Fitting a minibinder to methyltransferase tdiE

How do you cover a protein surface where aromatic rings and leucines lie among polar and charged side chains? Burying hydrocarbon is usually favorable, but a polar group stripped of its water needs a new partner. That is the problem posed by this site on methyltransferase tdiE from Colletotrichum.

The target sequence, which may be one domain of the protein: MEGSFANPAAIIRKAYKALEPGGWFEAGGFVLPLGCDDGTLVEGSPLRQWQELMVEAGNKIGRSIESPAKYTKAMEDAGFVDITVKKYIWPLNSWPKDQKLKEIGKWHNVNLNLGLEALSLALFTRALDWTQEEVLALCAGVRNDLKNKNTHAYWNVQVTYARRPETATDEDADSTPAIL

The starting binder, with 66 residues and two helices: DFRERLREQLEQLVKLARRLERAARRYEPYEDDDGEDDRDYVILYRMLLRFARMIIRLMEEELDRA

The two are predicted to dock like this:
């Protein structure tokens, strides 16, 4: 069997070839575990347990916690230019005072609340052999914690983007001139 | 019950995705305030939208199971 789908270099090479010259490729993901700077993500809470399971599930599926260096190297090797790494925090709710972070937290909270069970089922039943009943029971507790604005938790989000150069080159270089 | 709730969540998430798409477009052509800040918002809204779309696919797959 060829095809490790967890091979970032192969995926990035395919993306490069599919882009038009000058096109941009963007890869992003969530970096676990959750961050919390003030202890309000309480040990033993359903949300704390949930994020620990997310880490465990990610480890089991062989997630490459891709450092920026691994993505950067693979993009350089494929021929990308203008490679940029951006790091963001996504609050789990509207707890930050900063208006930009507050707005992101509002959107993220709704998004996560709506998708909680579907996301948890996909990860925990496949990677951890949890039953649907077990997942839904945990999600009920997590849903209560997601309403608690006193929990100053956040996801770390990393985005790497790069551009295929505007020059189209190698195939055209082999053209034989028509000299007639 | 669960499937009914999941179907309701799917409908709401589709609406959220449309709102995220509009929010992202609001920043994309607008660079005169500060190109870096606007680009950061475009990237963040695009990532929120990708997350929503991934969840929509997971919900649809779950609803299609027998």
């Amino acid at each position: 069997m060829e095809g490790s789908f967890a091979n970032p270099a192969a995926i990035i090479r395919k993306a490069y070839k599919a882009l038009e010259p000058g096109g941009w490729f963007e890869a992003g993901g969530f970096v676990l575990p959750l961050g919390c700077d003030d202890g309000t993500l309480v040990e033993g809470s359903p949300l704390r347990q949930w994020q620990e399971l997310m880490v465990e599930a990610g480890n089991k599926i062989g997630r490459s916690i891709e450092s920026p260096a691994k993505y950067t190297k693979a993009m350089e090797d494929a021929g990308f230019v203008d490679i940029t790494v951006k790091k963001y925090i996504w609050p789990l709710n509207s707890w930050p005072k900063d208006q930009k972070l507050k707005e992101i937290g509002k959107w993220h909270n709704v998004n996560l609340n709506l998708g909680l069970e579907a996301l948890s089922l996909a990860l925990f039943t496949r990677a951890l052999d949890w039953t649907q009943e077990e997942v839904l029971a945990l999600c009920a507790g997590v849903r209560n914690d997601l309403k608690n604005k006193n929990t100053h938790a956040y996801w770390n989000v990393q985005v790497t983007y790069a551009r295929r150069p505007e020059t189209a080159t190698d195939e055209d270089a082999d053209s034989t001139p028509a000299i007639l | 019950d669960f499937r009914e709730r999941l179907r309701e969540q799917l409908e709401q998430l589709v609406k959220l995705a449309r709102r995220l798409e509009r929010a992202a477009r609001r920043y994309e052509p607008y660079e005169d305030d500060d190109g870096e800040d606007d680009r950061d918002y475009v990237i963040l809204y695009r990532m929120l939208l990708r997350f929503a779309r991934m969840i929509i696919r997971l919900m649809e797959e779950e609803l299609d199971r027998a």

Every structure and binding outcome here is computed, with no measurement behind it. Each candidate is made from the best design so far, called the template, and compared with it.

1. Would you expect E62D to destabilise the complex? Yes, it is predicted to be less stable. Near the end of the binder's second helix, E62 rests against target L121. Aspartate, one methylene shorter, gives up that contact and forms a salt bridge with target R126. An exposed ion pair may not repay the lost packing, and aspartate is also a poorer helix former. The starting design remains the template.

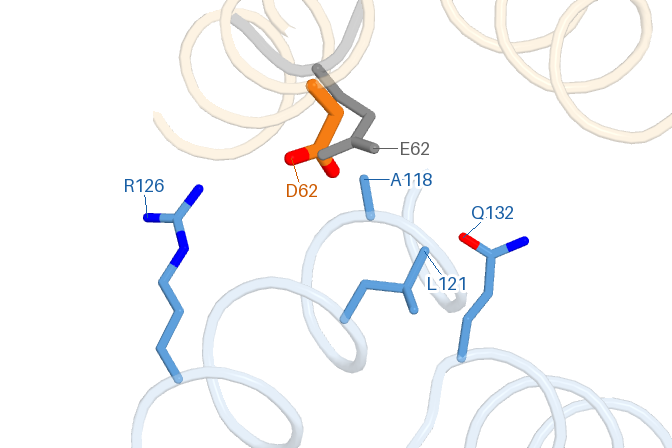
E62D, with the old side chain in gray, the new one in orange, and target A118, L121, R126 and Q132 in blue. Here and below, any dashes link polar atoms that lie close in one sampled model; only those that persist from model to model count as bonds in the text.

2. Is Q12E a gain-of-affinity substitution? No, predicted affinity is about the same. On the binder's first helix, glutamine and glutamate both lie against target L114. Their shapes are nearly identical, which suggests that this contact cares little about the added charge. The template keeps Q12.

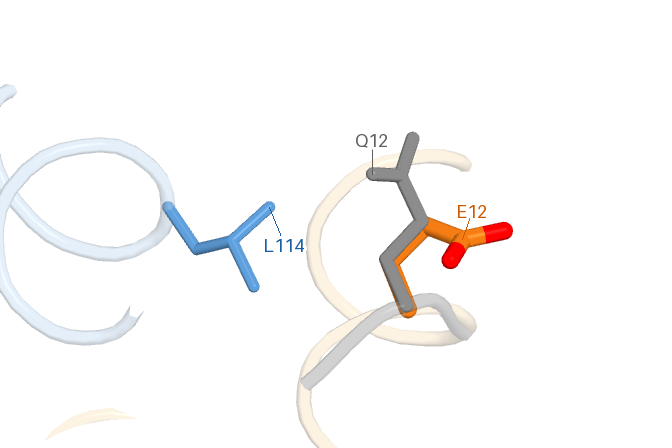
Q12E beside target L114.

3. Following R19I, L20N and D37L, how does the candidate compare with the template? It is predicted to bind far worse. On the binder's first helix, I19 still meets target W107, but N20 leaves that ring and hydrogen bonds to target N111. On the second, L37 touches target K100 without the salt bridge that aspartate made. The whole binder shifts, and its F2 loses target L121 and L136. Uncovering an aromatic face and removing an ion pair could both be costly, but we cannot divide the blame. None of the substitutions is kept.

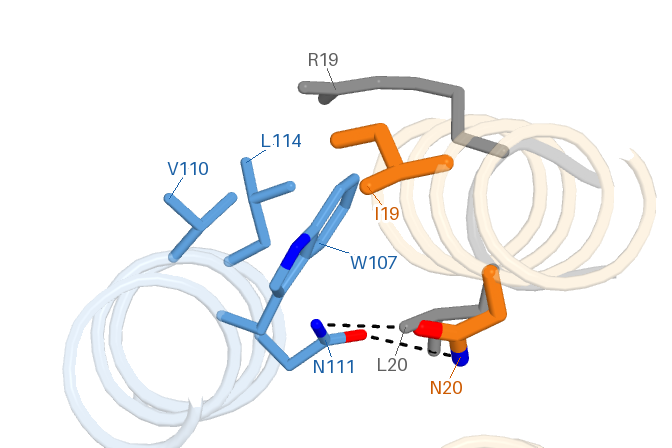
R19I and L20N near target W107, V110, N111 and L114, with the old binder laid onto the new pose.

4. Good or bad for binding: R19M, A23D and M59Y? Very bad, the prediction says. In the binder's first helix, M19 only grazes target W107, where arginine lay against the ring, and D23 brings a charge near it with little contact. In the second, Y59 does more than the loosely placed methionine, meeting target A118 and hydrogen bonding to the backbone of target L114. Elsewhere, binder Y45 loses its hydrogen bond to target E103. The losses around the tryptophan may outweigh the gains, though no substitution is isolated. The template stands.

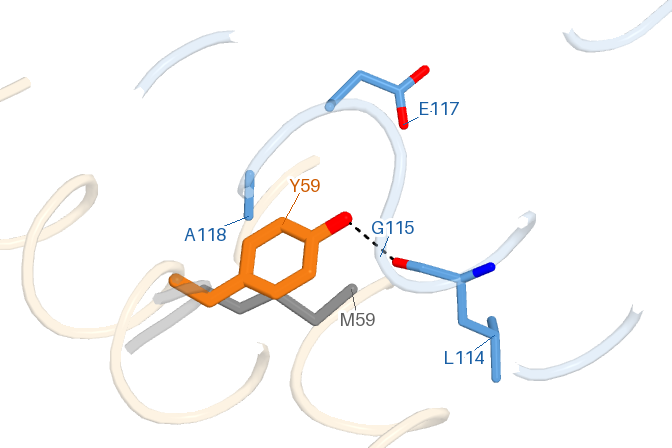
M59Y with target L114, G115, E117 and A118.

5. How would you describe the binding of the L16W candidate? It is expected to be weaker than the template's. L16, in the binder's first helix, sits against target W107, V110 and N111. Tryptophan keeps the first two as packing partners and hydrogen bonds to the asparagine. That looks attractive, so the contacts do not explain the result; perhaps the large ring is awkward to accommodate. Leucine stays.

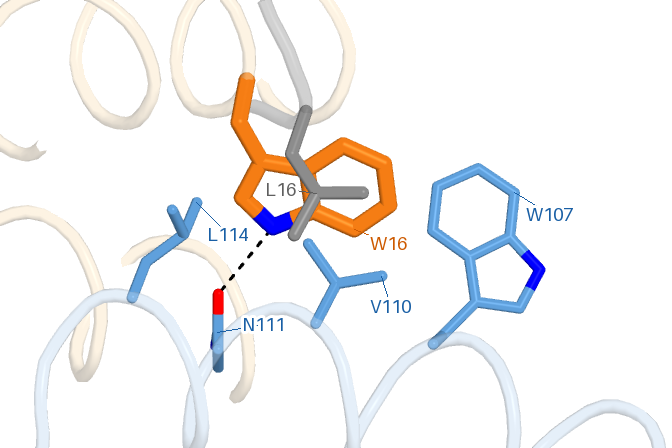
L16W among target W107, V110, N111 and L114.

6. Do Q12M, R19W and I43Y make the binder stick better? No, modelled binding is worse. Binder M12 and W19 keep their respective target partners, L114 and W107. In the second helix, however, binder I43 fits against Y88, V159 and Y161 on the target's strands, and tyrosine retains only Y161. Binder L16 also loses target V110, and binder L20 loses target W107. The added bulk may keep the helices from seating, though we cannot assign that to one substitution. All are set aside.

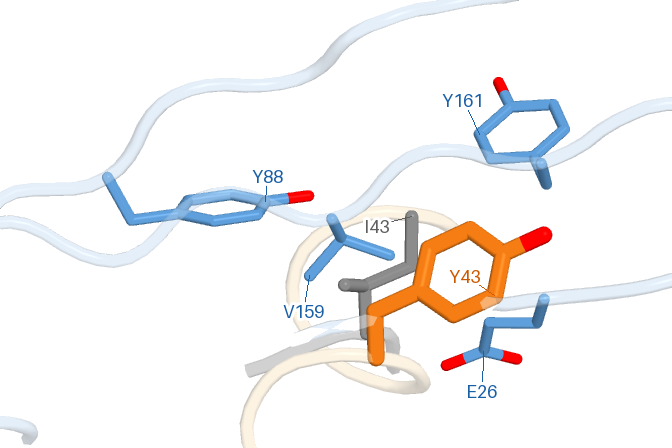
I43Y with target E26, Y88, V159 and Y161.

7. Would you expect L44W to destabilise the complex? No, its computed stability stays about the same. L44, on the binder's second helix, contacts target Y88, W90 and I104. Tryptophan exchanges W90 for target K100 and keeps the others. There seems to be room for a larger side chain, but trading one neighbour for another brings no evident profit. The template keeps leucine.

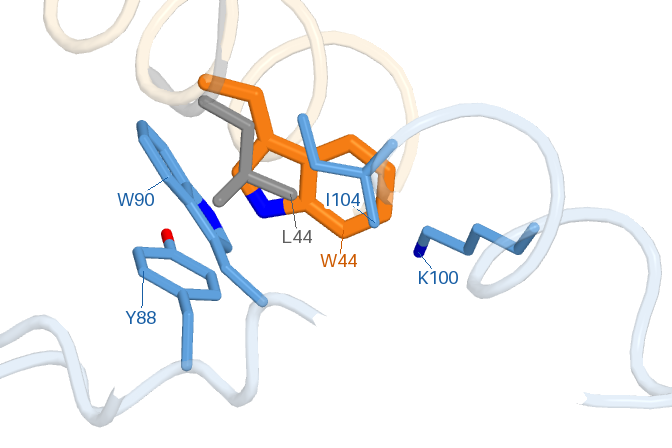
L44W with target Y88, W90, K100 and I104.

8. Is R46Q a gain-of-affinity substitution? No, affinity is predicted to be essentially unchanged. R46, on the binder's second helix, forms a salt bridge with target E26, whereas glutamine finds no lasting partner. Binder R50 also pairs with that glutamate in the template, which may be why this bridge can be spared. The substitution is not carried forward.

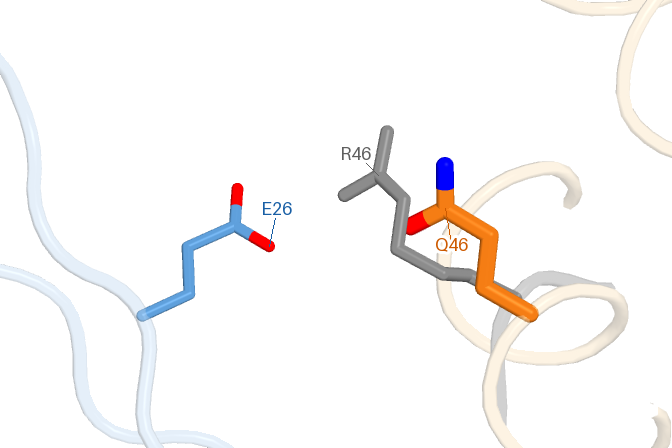
R46Q beside target E26.

9. Following F51Q, how does the candidate compare with the template? It is predicted to bind better. Midway along the binder's second helix, F51 lies among target F30, N111, L112, L119 and W155. Glutamine surrenders much of that hydrophobic contact, but still meets F30 and hydrogen bonds to target H108 and N111. An amide can both donate and accept hydrogen bonds, so it plausibly satisfies polar groups that a phenyl ring cannot. Nearby, binder R50 swaps its salt bridge for a hydrogen bond to the backbone of target G28. This candidate becomes the template.

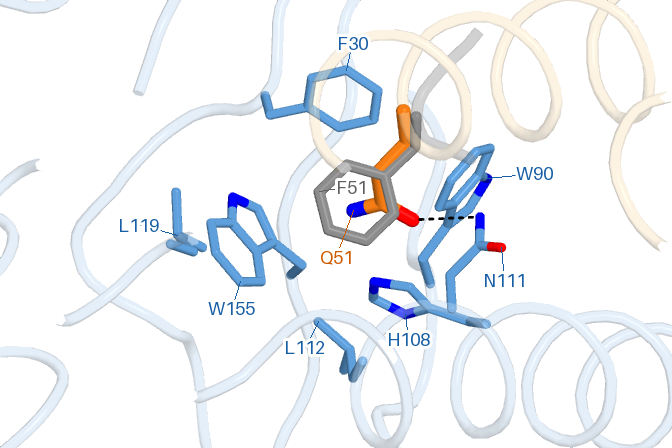
F51Q among target F30, W90, H108, N111, L112, L119 and W155.

10. Good or bad for binding: L13Q? Neither, as predicted. L13, on the binder's first helix, leans on target L114. Glutamine preserves that contact and adds a hydrogen bond to target N111. The new bond may only just repay the cost of taking the amide out of water. The template is unchanged.

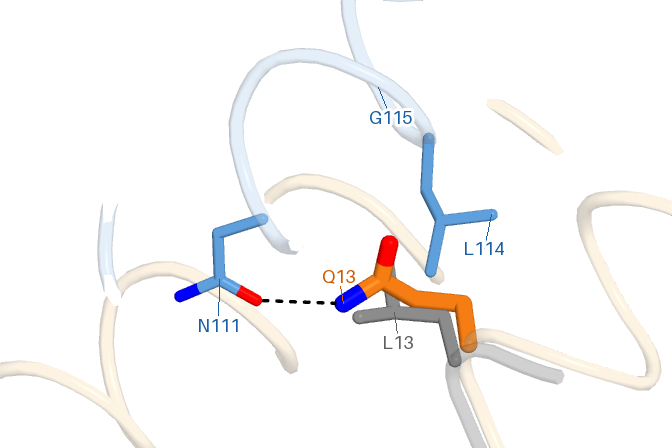
L13Q with target N111, L114 and G115.

11. How does the M47I candidate bind, compared with the template? Far more weakly, by prediction. From the binder's second helix, M47 reaches target G28, F30, W90 and V159. Isoleucine keeps all but G28. Binder R50 also loses its bond to that glycine's backbone, and binder Q51 its bond to target H108. Both side chains are hydrophobic, so shape is the likely cause: isoleucine is shorter and branches near the backbone, while methionine can extend into the space above a glycine. Methionine stays.

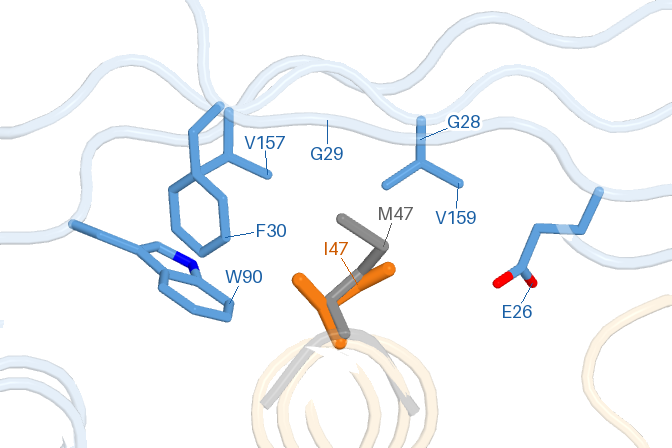
M47I with target G28, G29, F30, W90, V157 and V159.

12. Does L48Y help the binder stick? No, it makes predicted binding much worse. L48, on the binder's second helix, nestles among target W90, W107 and H108, with a backbone hydrogen bond to target N111. Tyrosine keeps the tryptophans and picks up target I104, but loses H108 and that bond. Binder Y45 also slips off W107. The long, rigid phenol probably fits poorly in a hollow that suits leucine, and the template keeps L48.

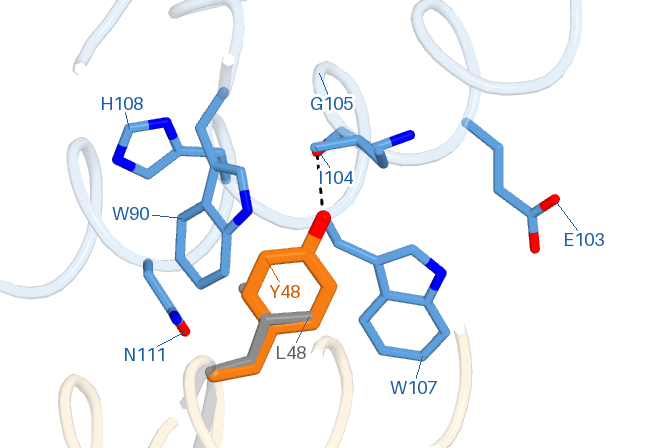
L48Y among target W90, I104, W107, H108 and N111.

13. Would you expect Y41V to destabilise the complex? No, predicted stability hardly moves. In this template Y41, early in the binder's second helix, only brushes target K100 and E103, and valine makes no persistent contact. A large side chain that buries little apparently has little to lose. The template stays as it is.

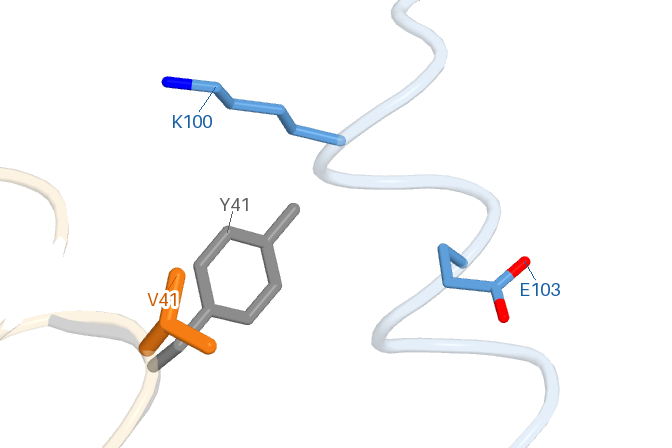
Y41V near target K100 and E103.

14. Do L13Q, L44Q and I55F together bring a gain of affinity? Yes, predicted affinity improves. Binder Q13 again touches target L114 and hydrogen bonds to target N111. Where binder L44 lay against target W90 and I104, glutamine hydrogen bonds to W90, keeps I104 and reaches target Y88. Further along the second helix, binder I55 met target N111 and G115; phenylalanine adds target L112 and L119, leucines that binder F51 once covered. Filling that space is an appealing explanation. L13Q alone made little difference, which points to the other substitutions or to the combination, without separating them. All three join F51Q in the new template.

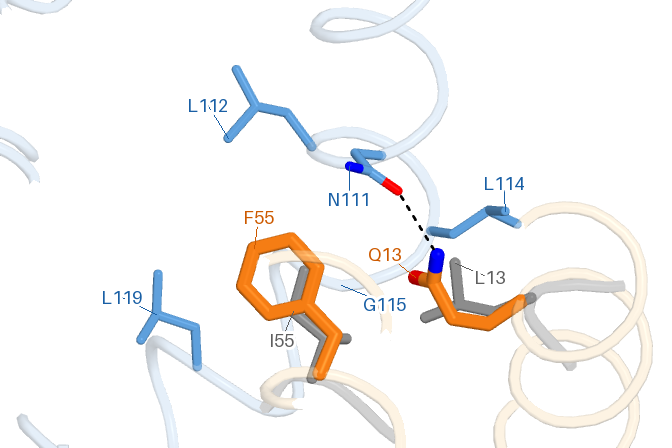
I55F and L13Q with target N111, L112, L114, G115 and L119.

15. Following I43T, how does the candidate compare with the template? It is expected to bind comparably. Threonine branches as isoleucine does, keeps the contacts with target Y88, V159 and Y161, and adds a hydrogen bond to Y161. That bond may offset the smaller hydrophobic surface. Unlike the earlier tyrosine, both compact side chains reach this whole patch. The template retains I43.

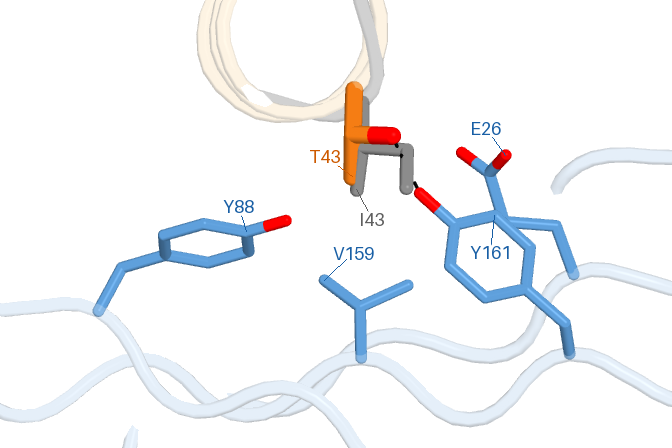
I43T with target E26, Y88, V159 and Y161.

16. Good or bad for binding: R39K, A52K and R65V? Bad, in the prediction. All lie on the binder's second helix. Position 39 skims target Y161 either way, and V65 removes a positive charge near target R126, which ought to be harmless. A52 scarcely reaches target N111, whereas lysine presses against it and hydrogen bonds to it. Meanwhile binder Q13 loses its own bond to N111, and binder L16 loses target W107 and V110. Lysine may be crowding the first helix away, although it is not tested alone. None is kept.

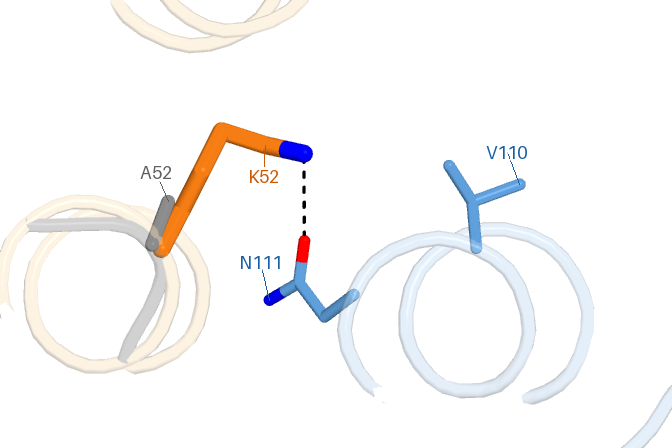
A52K beside target V110 and N111.

17. How does a candidate with Y27Q, M47W and M59I bind? About as well as the template, by prediction. Position 27, in the binder's loop, has no regular target partner before or after. Binder I59 keeps target A118 but loses target L114. Binder W47 gives up target G29, F30 and V157, retains G28, W90 and V159, and adds A27 and a hydrogen bond to E26. Tryptophan thus reaches the glycine that isoleucine missed, which may explain why it is tolerated, although the other substitutions could mask a cost. The template is retained.

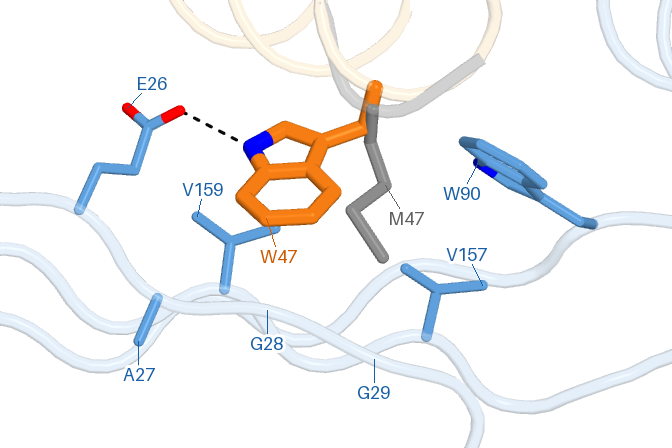
M47W with target E26, A27, G28, G29, W90, V157 and V159.

The best design overall is candidate 14, which carries L13Q, L44Q, F51Q and I55F. It is predicted to bind better than the starting design, and its interface is modelled with confidence.

Its sequence: DFRERLREQLEQQVKLARRLERAARRYEPYEDDDGEDDRDYVIQYRMLLRQARMFIRLMEEELDRA

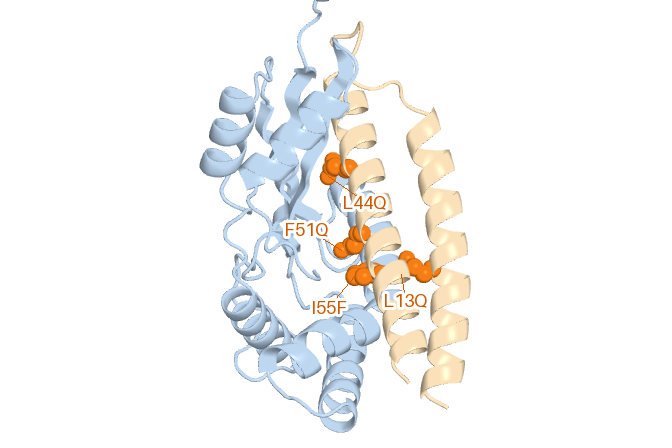
The final complex, with the target in pale blue, the binder in pale orange, and side chains that differ from the start as orange spheres.

So what does this target want from a binder? The predictions favor a second helix that combines closely fitted hydrophobic side chains with well-placed amides. At binder position 47 they favor a side chain long enough to reach target G28, such as methionine; at 48, leucine; and at 51, a glutamine that bonds to target H108 and N111. Binder Q44, F55 and Q13 are favored as a group, with the amides facing target W90 and N111 and the ring covering target L112 and L119. A compact, branched residue suits binder position 43, and glutamate is preferred to aspartate at 62. On the first helix, binder L16, R19 and L20 cover target W107 and appear worth preserving, though the last two are changed only in combinations. Binder positions 12, 41 and 46 tolerate the single substitutions tried.

The predictions argue against isoleucine at binder position 47, large aromatic rings at 16 and 48 and, less certainly, tyrosine at 43 or lysine at 52. They also discourage adding a hydrogen bond or salt bridge when it unseats the neighbouring side chains.